# Which substitutions suit a helical Hpt surface? Worked questions on a nanobody

The surface in play is a mostly helical face of an Hpt domain-containing protein from Desulfobulbus sp. Its middle is greasy, built from aromatic and aliphatic side chains, and lysines, histidines and acidic residues lie around it. The binder is a nanobody that covers this face with its three CDR loops and a little framework.

Every structure and every verdict on binding here comes from computation, not from experiment. Whether any of these designs really binds is unknown.

Target: MKGQTYRQTIRDHLASAYLLTEEKIDAVLPAFLDTLLAHMLRLEKNLADNDLEQLAKSGHVLKGALLNLGLHELADMAHAIEQCCATPATVPELPQQVSRLRTEIASFTRQAPRRTKQR

Starting nanobody: QVQLQESGGGLEQPGGSLRLSCATSGVFGSIDAIGWYRQAPGKQRELVATFLDPDIIIYADFVEGRFTISRDNAKNTVYLQMNGLRPEDTAVYYCHAPVLRPNSRHLEPYWGQGTQVTVSS

Co-folded model of the target and the binder:
């Protein structure tokens, strides 16, 4: 499963780069994944607002967060989003690029299901 | 021109306290990860404490609750409060931030010059 591979990559990175025990990784990982998801949601909001300047900035922030977790392939996807913001001919590609990145991030940031307010 | 400048080191007795400061300047975009490393004579540089994200902090095991990292974004400064100092904490302490420049695919590491902490035996 792709999400399982991403989680293992993060754990290996945190252990090797910061010399953390499995216990410390377990303690910080949920908050880290929640924060990463918050960065992703901010990116999506900026896309929905058609704010290319803020979209590029939030893409940059998300890229940095992904690199700090050792998720280089996902950081490349965030980088491509930044480049699309700077290249008018590619702006129509942004919804699909953002959706693809969200799908990858969602595969390993799963949280308890949100309560639906309606049936 | 990202610059990191440490201060607050000095000589202390066992059980004493020091507060280190790392002033940052020339920062572009976000700095999500910034923290403290140390290097004692004859040893490799090692992590002490770092922000990995503005709200996520990692401490090395040897810290054992004695040190606290914090940041003041208004002053562009990261702190390390060091309590319960021990002789084995004697080292040069460095501030480090991997910075992502616009259009880069890679984090670029920046280091301060270091501040000496000496705990008498």
């Amino acid at each position: 499963m792709k999400g399982q591979t991403y989680r293992q990559t993060i754990r290996d990175h945190l252990a090797s780069a910061y010399l953390l025990t499995e216990e410390k990784i377990d303690a910080v990982l949920p908050a880290f994944l929640d924060t990463l998801l918050a960065h992703m949601l901010r990116l999506e909001k900026n896309l929905a607002d058609n704010d290319l300047e803020q979209l590029a900035k939030s893409g940059h922030v998300l890229k940095g967060a992904l690199l700090n977790l050792g998720l280089h392939e996902l950081a490349d996807m965030a980088h491509a989003i930044e480049q699309c913001c700077a290249t008018p001919a590619t702006v129509p590609e942004l919804p699909q690029q953002v959706s693809r990145l969200r799908t990858e991030i969602a595969s390993f940031t799963r949280q308890a299901p949100r309560r639906t307010k309606q049936r | 021109q990202v610059q990191l400048q440490e201060s607050g080191g000095g000589l202390e007795q066992p059980g004493g306290s020091l507060r280190l400061s790392c002033a940052t300047s020339g920062v572009f975009g976000s700095i999500d990860a910034i923290g403290w490393y140390r290097q004692a004579p004859g040893k490799q540089r090692e992590l002490v404490a770092t922000f990995l994200d503005p709200d996520i902090i990692i401490y090395a095991d040897f810290v054992e609750g004695r040190f606290t990292i914090s940041r003041d974004n208004a002053k562009n400064t990261v702190y390390l409060q060091m309590n319960g100092l021990r002789p084995e904490d004697t080292a040069v302490y460095y501030c480090h931030a991997p910075v992502l420049r616009p259009n880069s695919r890679h984090l670029e590491p920046y280091w301060g010059q270091g501040t000496q902490v000496t705990v008498s035996s």

Numbering simply counts along each chain as shown, not by an antibody scheme.

In the starting model, the binder's Leu47, Leu52, Ile56 and Ile58 cover the target's Tyr18, Leu20, Ala31 and Phe32. Its CDR3 reaches across to the target's His60, Lys63, Leu67, Asp76 and His79. Each mutant below is built from the incumbent, the best design so far, and replaces it only if ranked better.

## Asparagine in place of Asp32

Asp32 sits in CDR1, in slight contact with the target's Val61, Gly64, Ala65 and Asn68. Rank the mutant against the incumbent: which is expected to bind more strongly?

Prediction: the mutant appears stronger, and it becomes the incumbent. Asn32 makes the same light contacts, so the gain probably comes from charge: aspartate's negative charge has no partner among these uncharged neighbours.

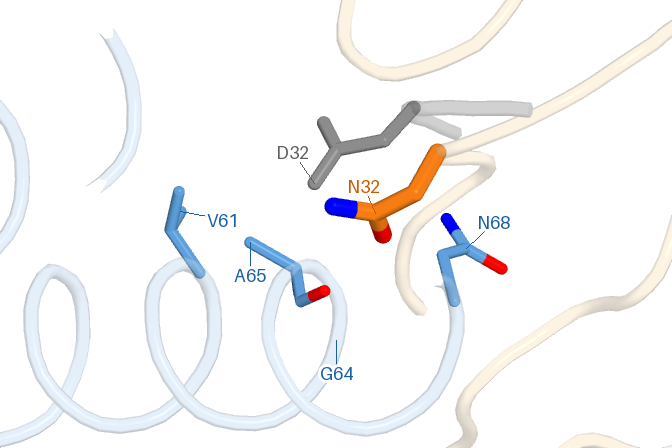
Close-up of asparagine in place of Asp32, with the old side chain in gray, the new one in orange, and the target's Val61, Gly64, Ala65 and Asn68 in blue. In every panel, a dashed line is a polar contact in that particular model; some don't hold up in repeat predictions, and the text doesn't count them.

## Threonine in place of Ser30

Ser30, also in CDR1, hydrogen-bonds to the target's His60. Is threonine here a help, a hindrance, or neither?

Prediction: neither, really; the incumbent stays. Thr30 keeps the hydrogen bond and adds some packing against His60. The extra methyl group seems too small a change to matter.

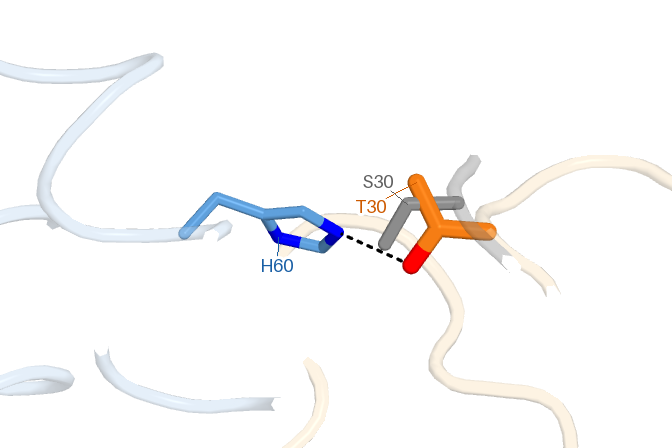
Close-up of threonine in place of Ser30, with the target's His60.

## Glutamine in place of Ile56, with tryptophan in place of Leu100

Ile56 in CDR2 packs against the target's Ala31 and Phe32. Leu100 in CDR3 packs against His60, Lys63 and Leu67. What is the effect of the paired substitution on binding?

Prediction: negative; the incumbent stays. Gln56 keeps Phe32 and gains a hydrogen bond to Thr35, but loses Ala31. Trp100 keeps only Leu67, and the binder's Ser104 loses its backbone hydrogen bond to Lys63. The binder's Tyr37 newly meets Tyr18, without making up the loss. Tryptophan may be too bulky for leucine's place, though the pair cannot be separated.

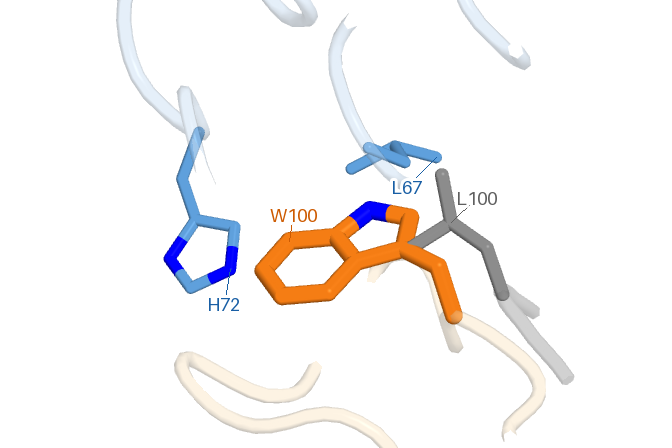
Close-up of tryptophan in place of Leu100, the old binder laid onto the new pose, with the target's Leu67 and His72.

## Glycine in place of His106

His106, in CDR3, only grazes the target's Leu67. Does removing its side chain cost anything in binding?

Prediction: no cost; binding holds, and the incumbent stays. Gly106 grazes Leu67 just as lightly. The histidine side chain was probably contributing little.

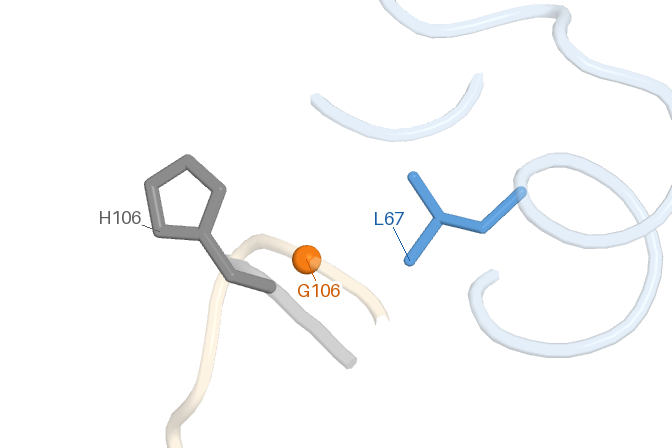
Close-up of glycine in place of His106, with the target's Leu67.

## Histidine in place of Asn32, with serine in place of Asn103

Asn32 has slight contact with the target's Val61, Gly64, Ala65 and Asn68. Asn103 in CDR3 lies lightly against Lys63, His79 and Gln83. Compare this mutant with the incumbent: which is predicted to bind more tightly?

Prediction: neither; they look equivalent, and the incumbent stays. His32 packs against Gly64 and Asn68 and makes a backbone hydrogen bond to Asn68, while Ser103 loses its touch on Gln83. Why the added contacts bring no gain is not clear from the model.

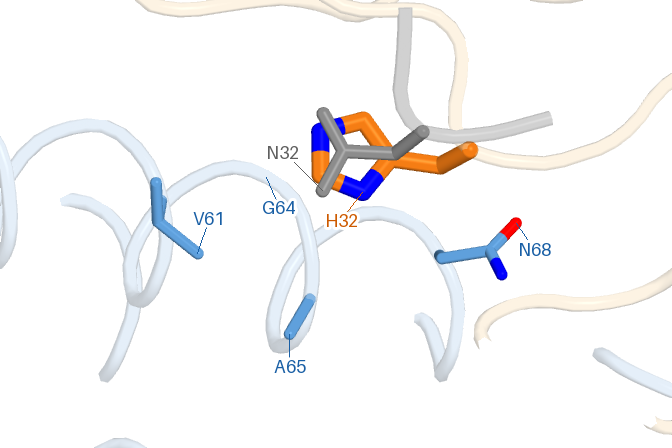
Close-up of histidine in place of Asn32, with the target's Val61, Gly64, Ala65 and Asn68.

## Leucine in place of Arg105

Arg105, in CDR3, hydrogen-bonds to the target's His79 and packs against it. Characterise the effect of leucine here on binding.

Prediction: neutral; binding is unaltered, and the incumbent stays. Leu105 gives up the hydrogen bond but still packs against His79, and that nonpolar contact may be enough to hold the ranking level.

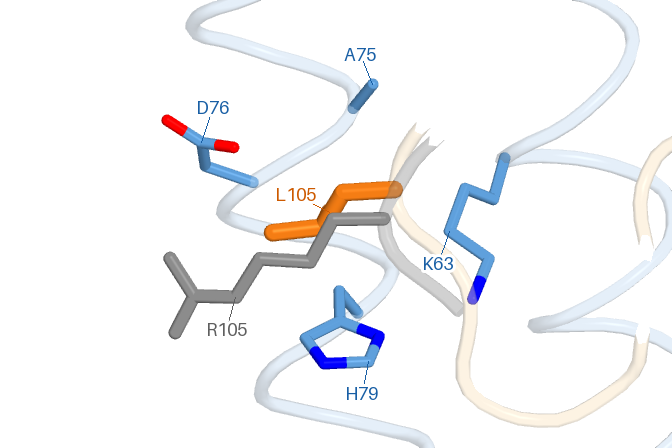
Close-up of leucine in place of Arg105, with the target's Lys63, Ala75, Asp76 and His79.

## Serine in place of Asn32

Here Asn32, with its light contacts to the target's Val61, Gly64, Ala65 and Asn68, is changed alone. Rank the mutant against the incumbent: which should bind more strongly?

Prediction: neither; they look equivalent, and the incumbent stays. Ser32 hydrogen-bonds to Asn68, and the binder's Asp61 now packs against Lys24. Serine is uncharged, like asparagine, which may be what this spot mainly asks for.

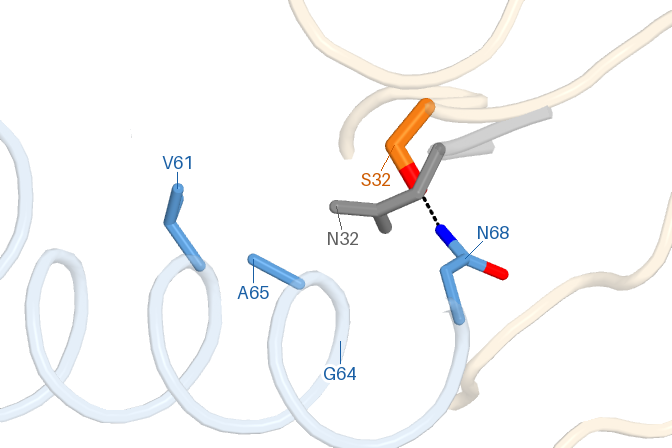
Close-up of serine in place of Asn32, with the target's Val61, Gly64, Ala65 and Asn68.

## Leucine in place of Arg101

Arg101, in CDR3, has only a faint contact with the target's His60. Is leucine a help, a hindrance, or neither?

Prediction: neither; the incumbent stays. Leu101 touches His60 just as faintly. With so little contact before or after, the side chain's charge seems to matter little.

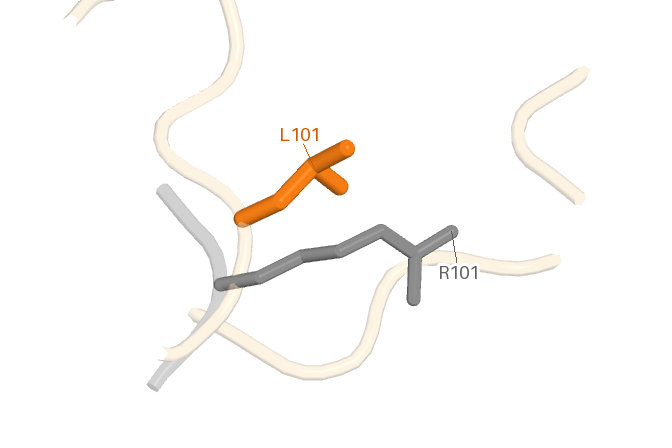
Close-up of leucine in place of Arg101, where no target residue is close enough to be drawn.

## Proline in place of Leu100, with lysine in place of Arg105

Leu100 packs against the target's His60, Lys63 and Leu67; Arg105 hydrogen-bonds to His79 and packs against it. What does the pair do to binding?

Prediction: negative; the incumbent stays. Pro100 makes no lasting contact with the target, and Lys105 leaves His79 for a backbone hydrogen bond to His72. The binder's Leu107 also loses Asn68, while its Tyr37 gains contact with Tyr18. The loss of leucine's greasy contacts is a plausible cause, but the two substitutions were not tested apart.

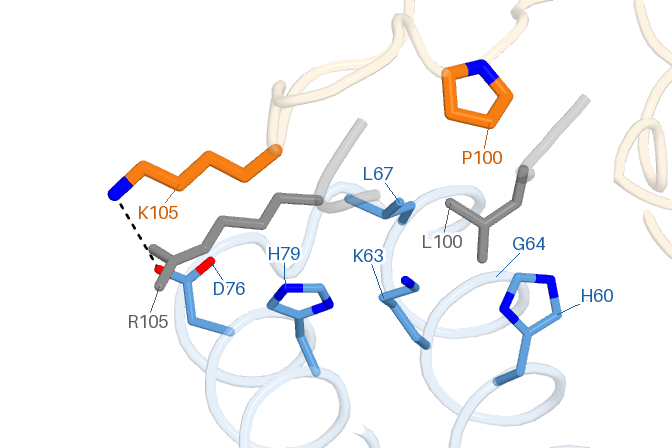
Close-up of proline in place of Leu100 and lysine in place of Arg105, with the target's His60, Lys63, Gly64, Leu67, Asp76 and His79.

## Aspartate in place of Ser104, with tyrosine in place of Arg105

Ser104, in CDR3, makes a backbone hydrogen bond to the target's Lys63. Its neighbour Arg105 hydrogen-bonds to His79 and packs against it. Does this pair cost anything in binding?

Prediction: yes, a large loss; the incumbent stays. Tyr105 keeps both contacts with His79, whereas Asp104 has no steady contact at all. That points suspicion at position 104, where the lost backbone hydrogen bond may matter, but does not prove it.

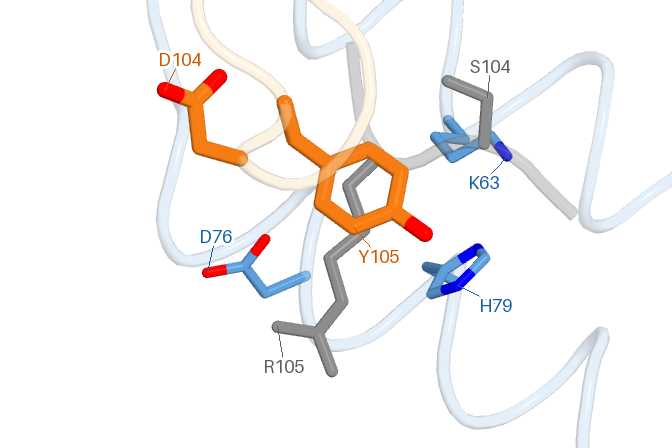
Close-up of aspartate in place of Ser104 and tyrosine in place of Arg105, with the target's Lys63, Asp76 and His79.

## Glutamate in place of Tyr59

Tyr59, at the end of CDR2, makes a backbone hydrogen bond to the target's Lys24. Compare the glutamate mutant with the incumbent: which is predicted to bind more tightly?

Prediction: the glutamate mutant, which becomes the incumbent, carrying Asn32 and Glu59. The backbone hydrogen bond is unchanged. The likely benefit is a negative charge near positive Lys24, although the model lists no direct salt bridge between them.

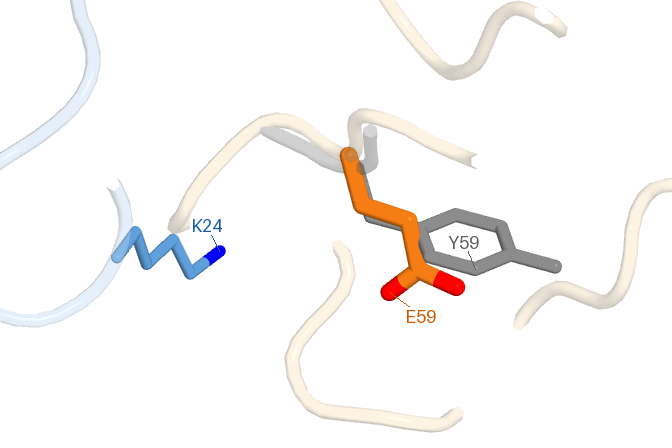
Close-up of glutamate in place of Tyr59, with the target's Lys24.

## Glycine in place of Pro98, with arginine in place of Pro102

Both prolines are in CDR3. Pro98 lightly touches the target's Asn68, and Pro102 lightly touches His60 and Glu82. Characterise the effect of changing both.

Prediction: favourable; binding improves, and both substitutions join the incumbent. Gly98 loses its contact, and Arg102 keeps only a light one with His60. Elsewhere, the binder's Asn32 gains a backbone hydrogen bond to Asn68, while Asp53 loses its hydrogen bond to His39. These contacts do not explain the gain, nor show which substitution brings it.

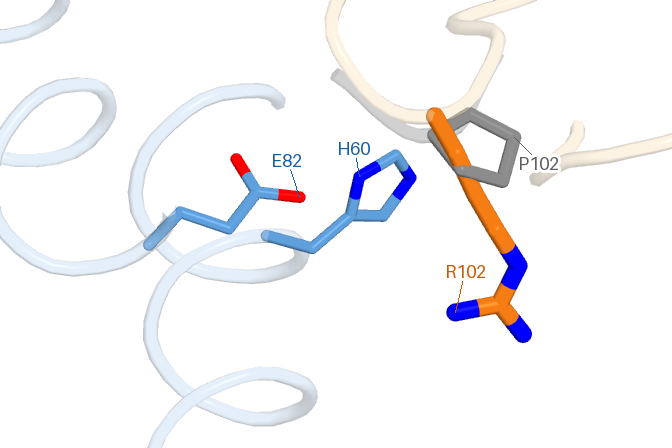
Close-up of arginine in place of Pro102, with the target's His60 and Glu82.

## Leucine in place of Pro54, with glutamine in place of Ile58

Both residues are in CDR2. Pro54 packs against the target's Thr35, and Ile58 against Tyr18 and Leu20. Rank the mutant against the incumbent: which should bind more strongly?

Prediction: the incumbent, by a wide margin, so it stays. Leu54 loses Thr35. Gln58 leaves Tyr18 but reaches Leu20, Val28 and Phe32. The binder's Ile56 and Leu100 lose Ala31 and Leu67, though Asp53 regains His39. A polar glutamine among greasy residues is a likely problem, but the share of each substitution is unknown.

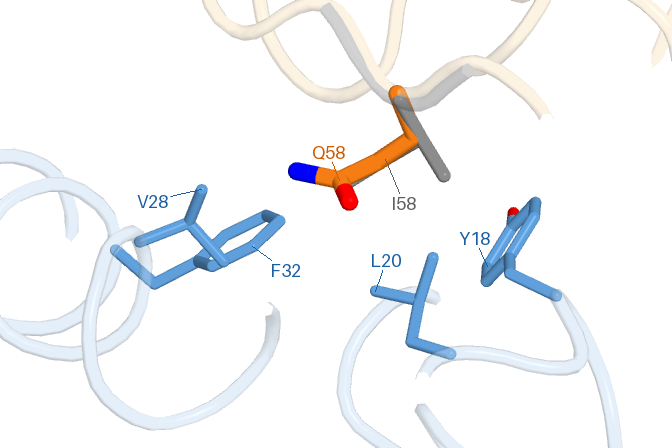
Close-up of glutamine in place of Ile58, with the target's Tyr18, Leu20, Val28 and Phe32.

## Threonine in place of Ser30, on the current incumbent

The same substitution returns on a changed background, where Ser30 again hydrogen-bonds to the target's His60. Is it now a help, a hindrance, or neither?

Prediction: neither; the incumbent stays. As before, Thr30 keeps the hydrogen bond and packs against His60. The two side chains seem interchangeable here.

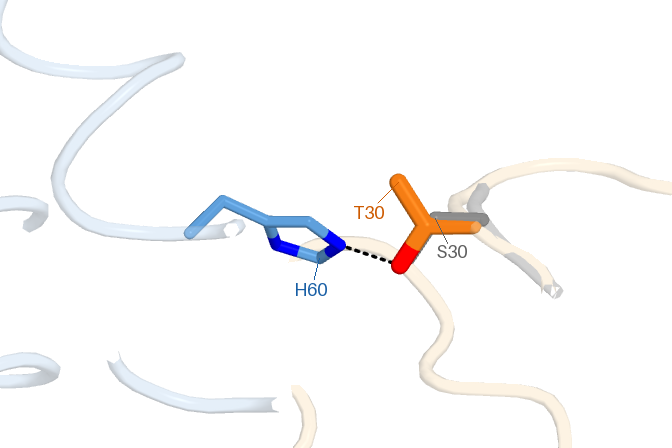
Close-up of threonine in place of Ser30 on the later background, with the target's His60.

## Tryptophan in place of Ile58, with alanine in place of Arg105

Ile58 packs against the target's Tyr18 and Leu20. Arg105 now forms a salt bridge with Asp76 and packs against His79. What is the effect on binding?

Prediction: negative, and strongly so; the incumbent stays. Trp58 keeps both its contacts, and Ala105 keeps His79 but loses the salt bridge. The binder's Pro54, Ile56 and Leu107 lose Thr35, Ala31 and Asn68, despite new hydrogen bonds from Asn32, Leu52 and Arg101. Tryptophan's bulk may disturb its neighbours, but the pair leaves this open.

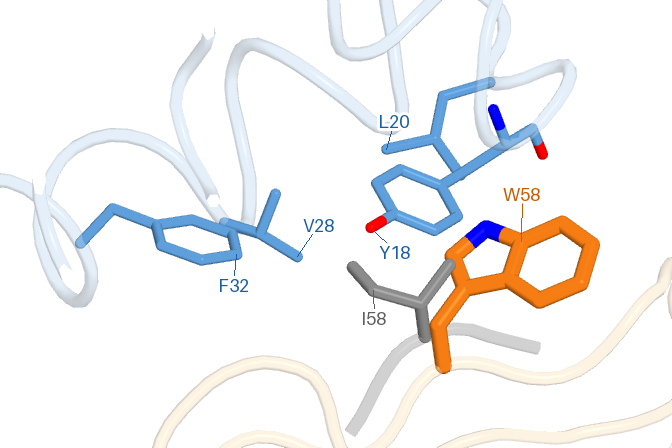
Close-up of tryptophan in place of Ile58, with the target's Tyr18, Leu20, Val28 and Phe32.

## Lysine in place of Ile57, with tyrosine in place of Leu100

Ile57, in CDR2, lightly touches the target's Val28. Leu100 makes a backbone hydrogen bond to His60 and packs against His60, Lys63 and Leu67. Does this pair cost anything in binding?

Prediction: yes, a large loss; the incumbent stays. Lys57 has no steady contact, Tyr100 keeps only Leu67, and the binder's Ile58 loses Tyr18. Tyrosine's larger, more polar side chain may fit leucine's place poorly, though lysine could share the blame.

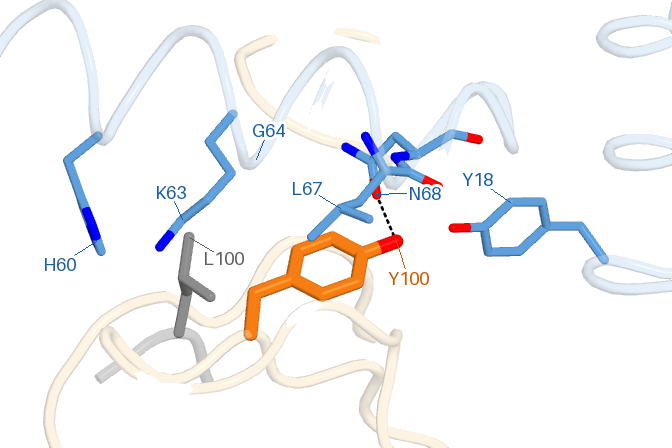
Close-up of tyrosine in place of Leu100, with the target's Tyr18, His60, Lys63, Gly64, Leu67 and Asn68.

## The final design

The best design carries Asn32, Glu59, Gly98 and Arg102, and is predicted to bind far more strongly than the start.

Final nanobody: QVQLQESGGGLEQPGGSLRLSCATSGVFGSINAIGWYRQAPGKQRELVATFLDPDIIIEADFVEGRFTISRDNAKNTVYLQMNGLRPEDTAVYYCHAGVLRRNSRHLEPYWGQGTQVTVSS

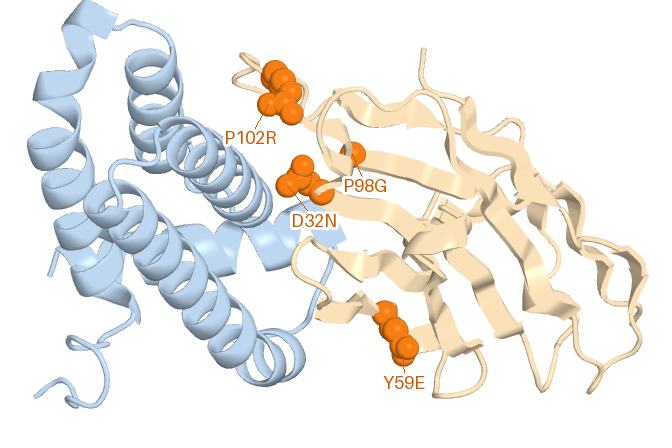
The whole final complex, with the target pale blue, the binder pale orange, and the side chains that differ from the start as orange spheres.

## What this target wants from a binder

The predictions favor a greasy CDR2 over the target's Tyr18, Leu20, Ala31 and Phe32. Binder positions 56 and 58 hold isoleucine there; glutamine at either, or tryptophan at 58, appeared only in losing pairs. Leu47 and Leu52 join this patch but were never varied.

In CDR3, leucine at 100 is the safest choice against His60, Lys63 and Leu67. Tryptophan, proline and tyrosine all lost contacts there and ranked worse, though always with a partner substitution. Ser104 is best left alone, since its backbone bonds to Lys63 and aspartate came with a large loss. Position 105 is more forgiving: leucine alone held level, so arginine is useful but not clearly essential.

Charge deserves care. Position 32 favors an uncharged side chain over aspartate, with asparagine and serine equivalent. Position 59, beside Lys24, favors glutamate over tyrosine. Serine and threonine serve equally at 30, facing His60. Glycine at 98 with arginine at 102 is favored as a pair, for reasons the contacts leave unexplained.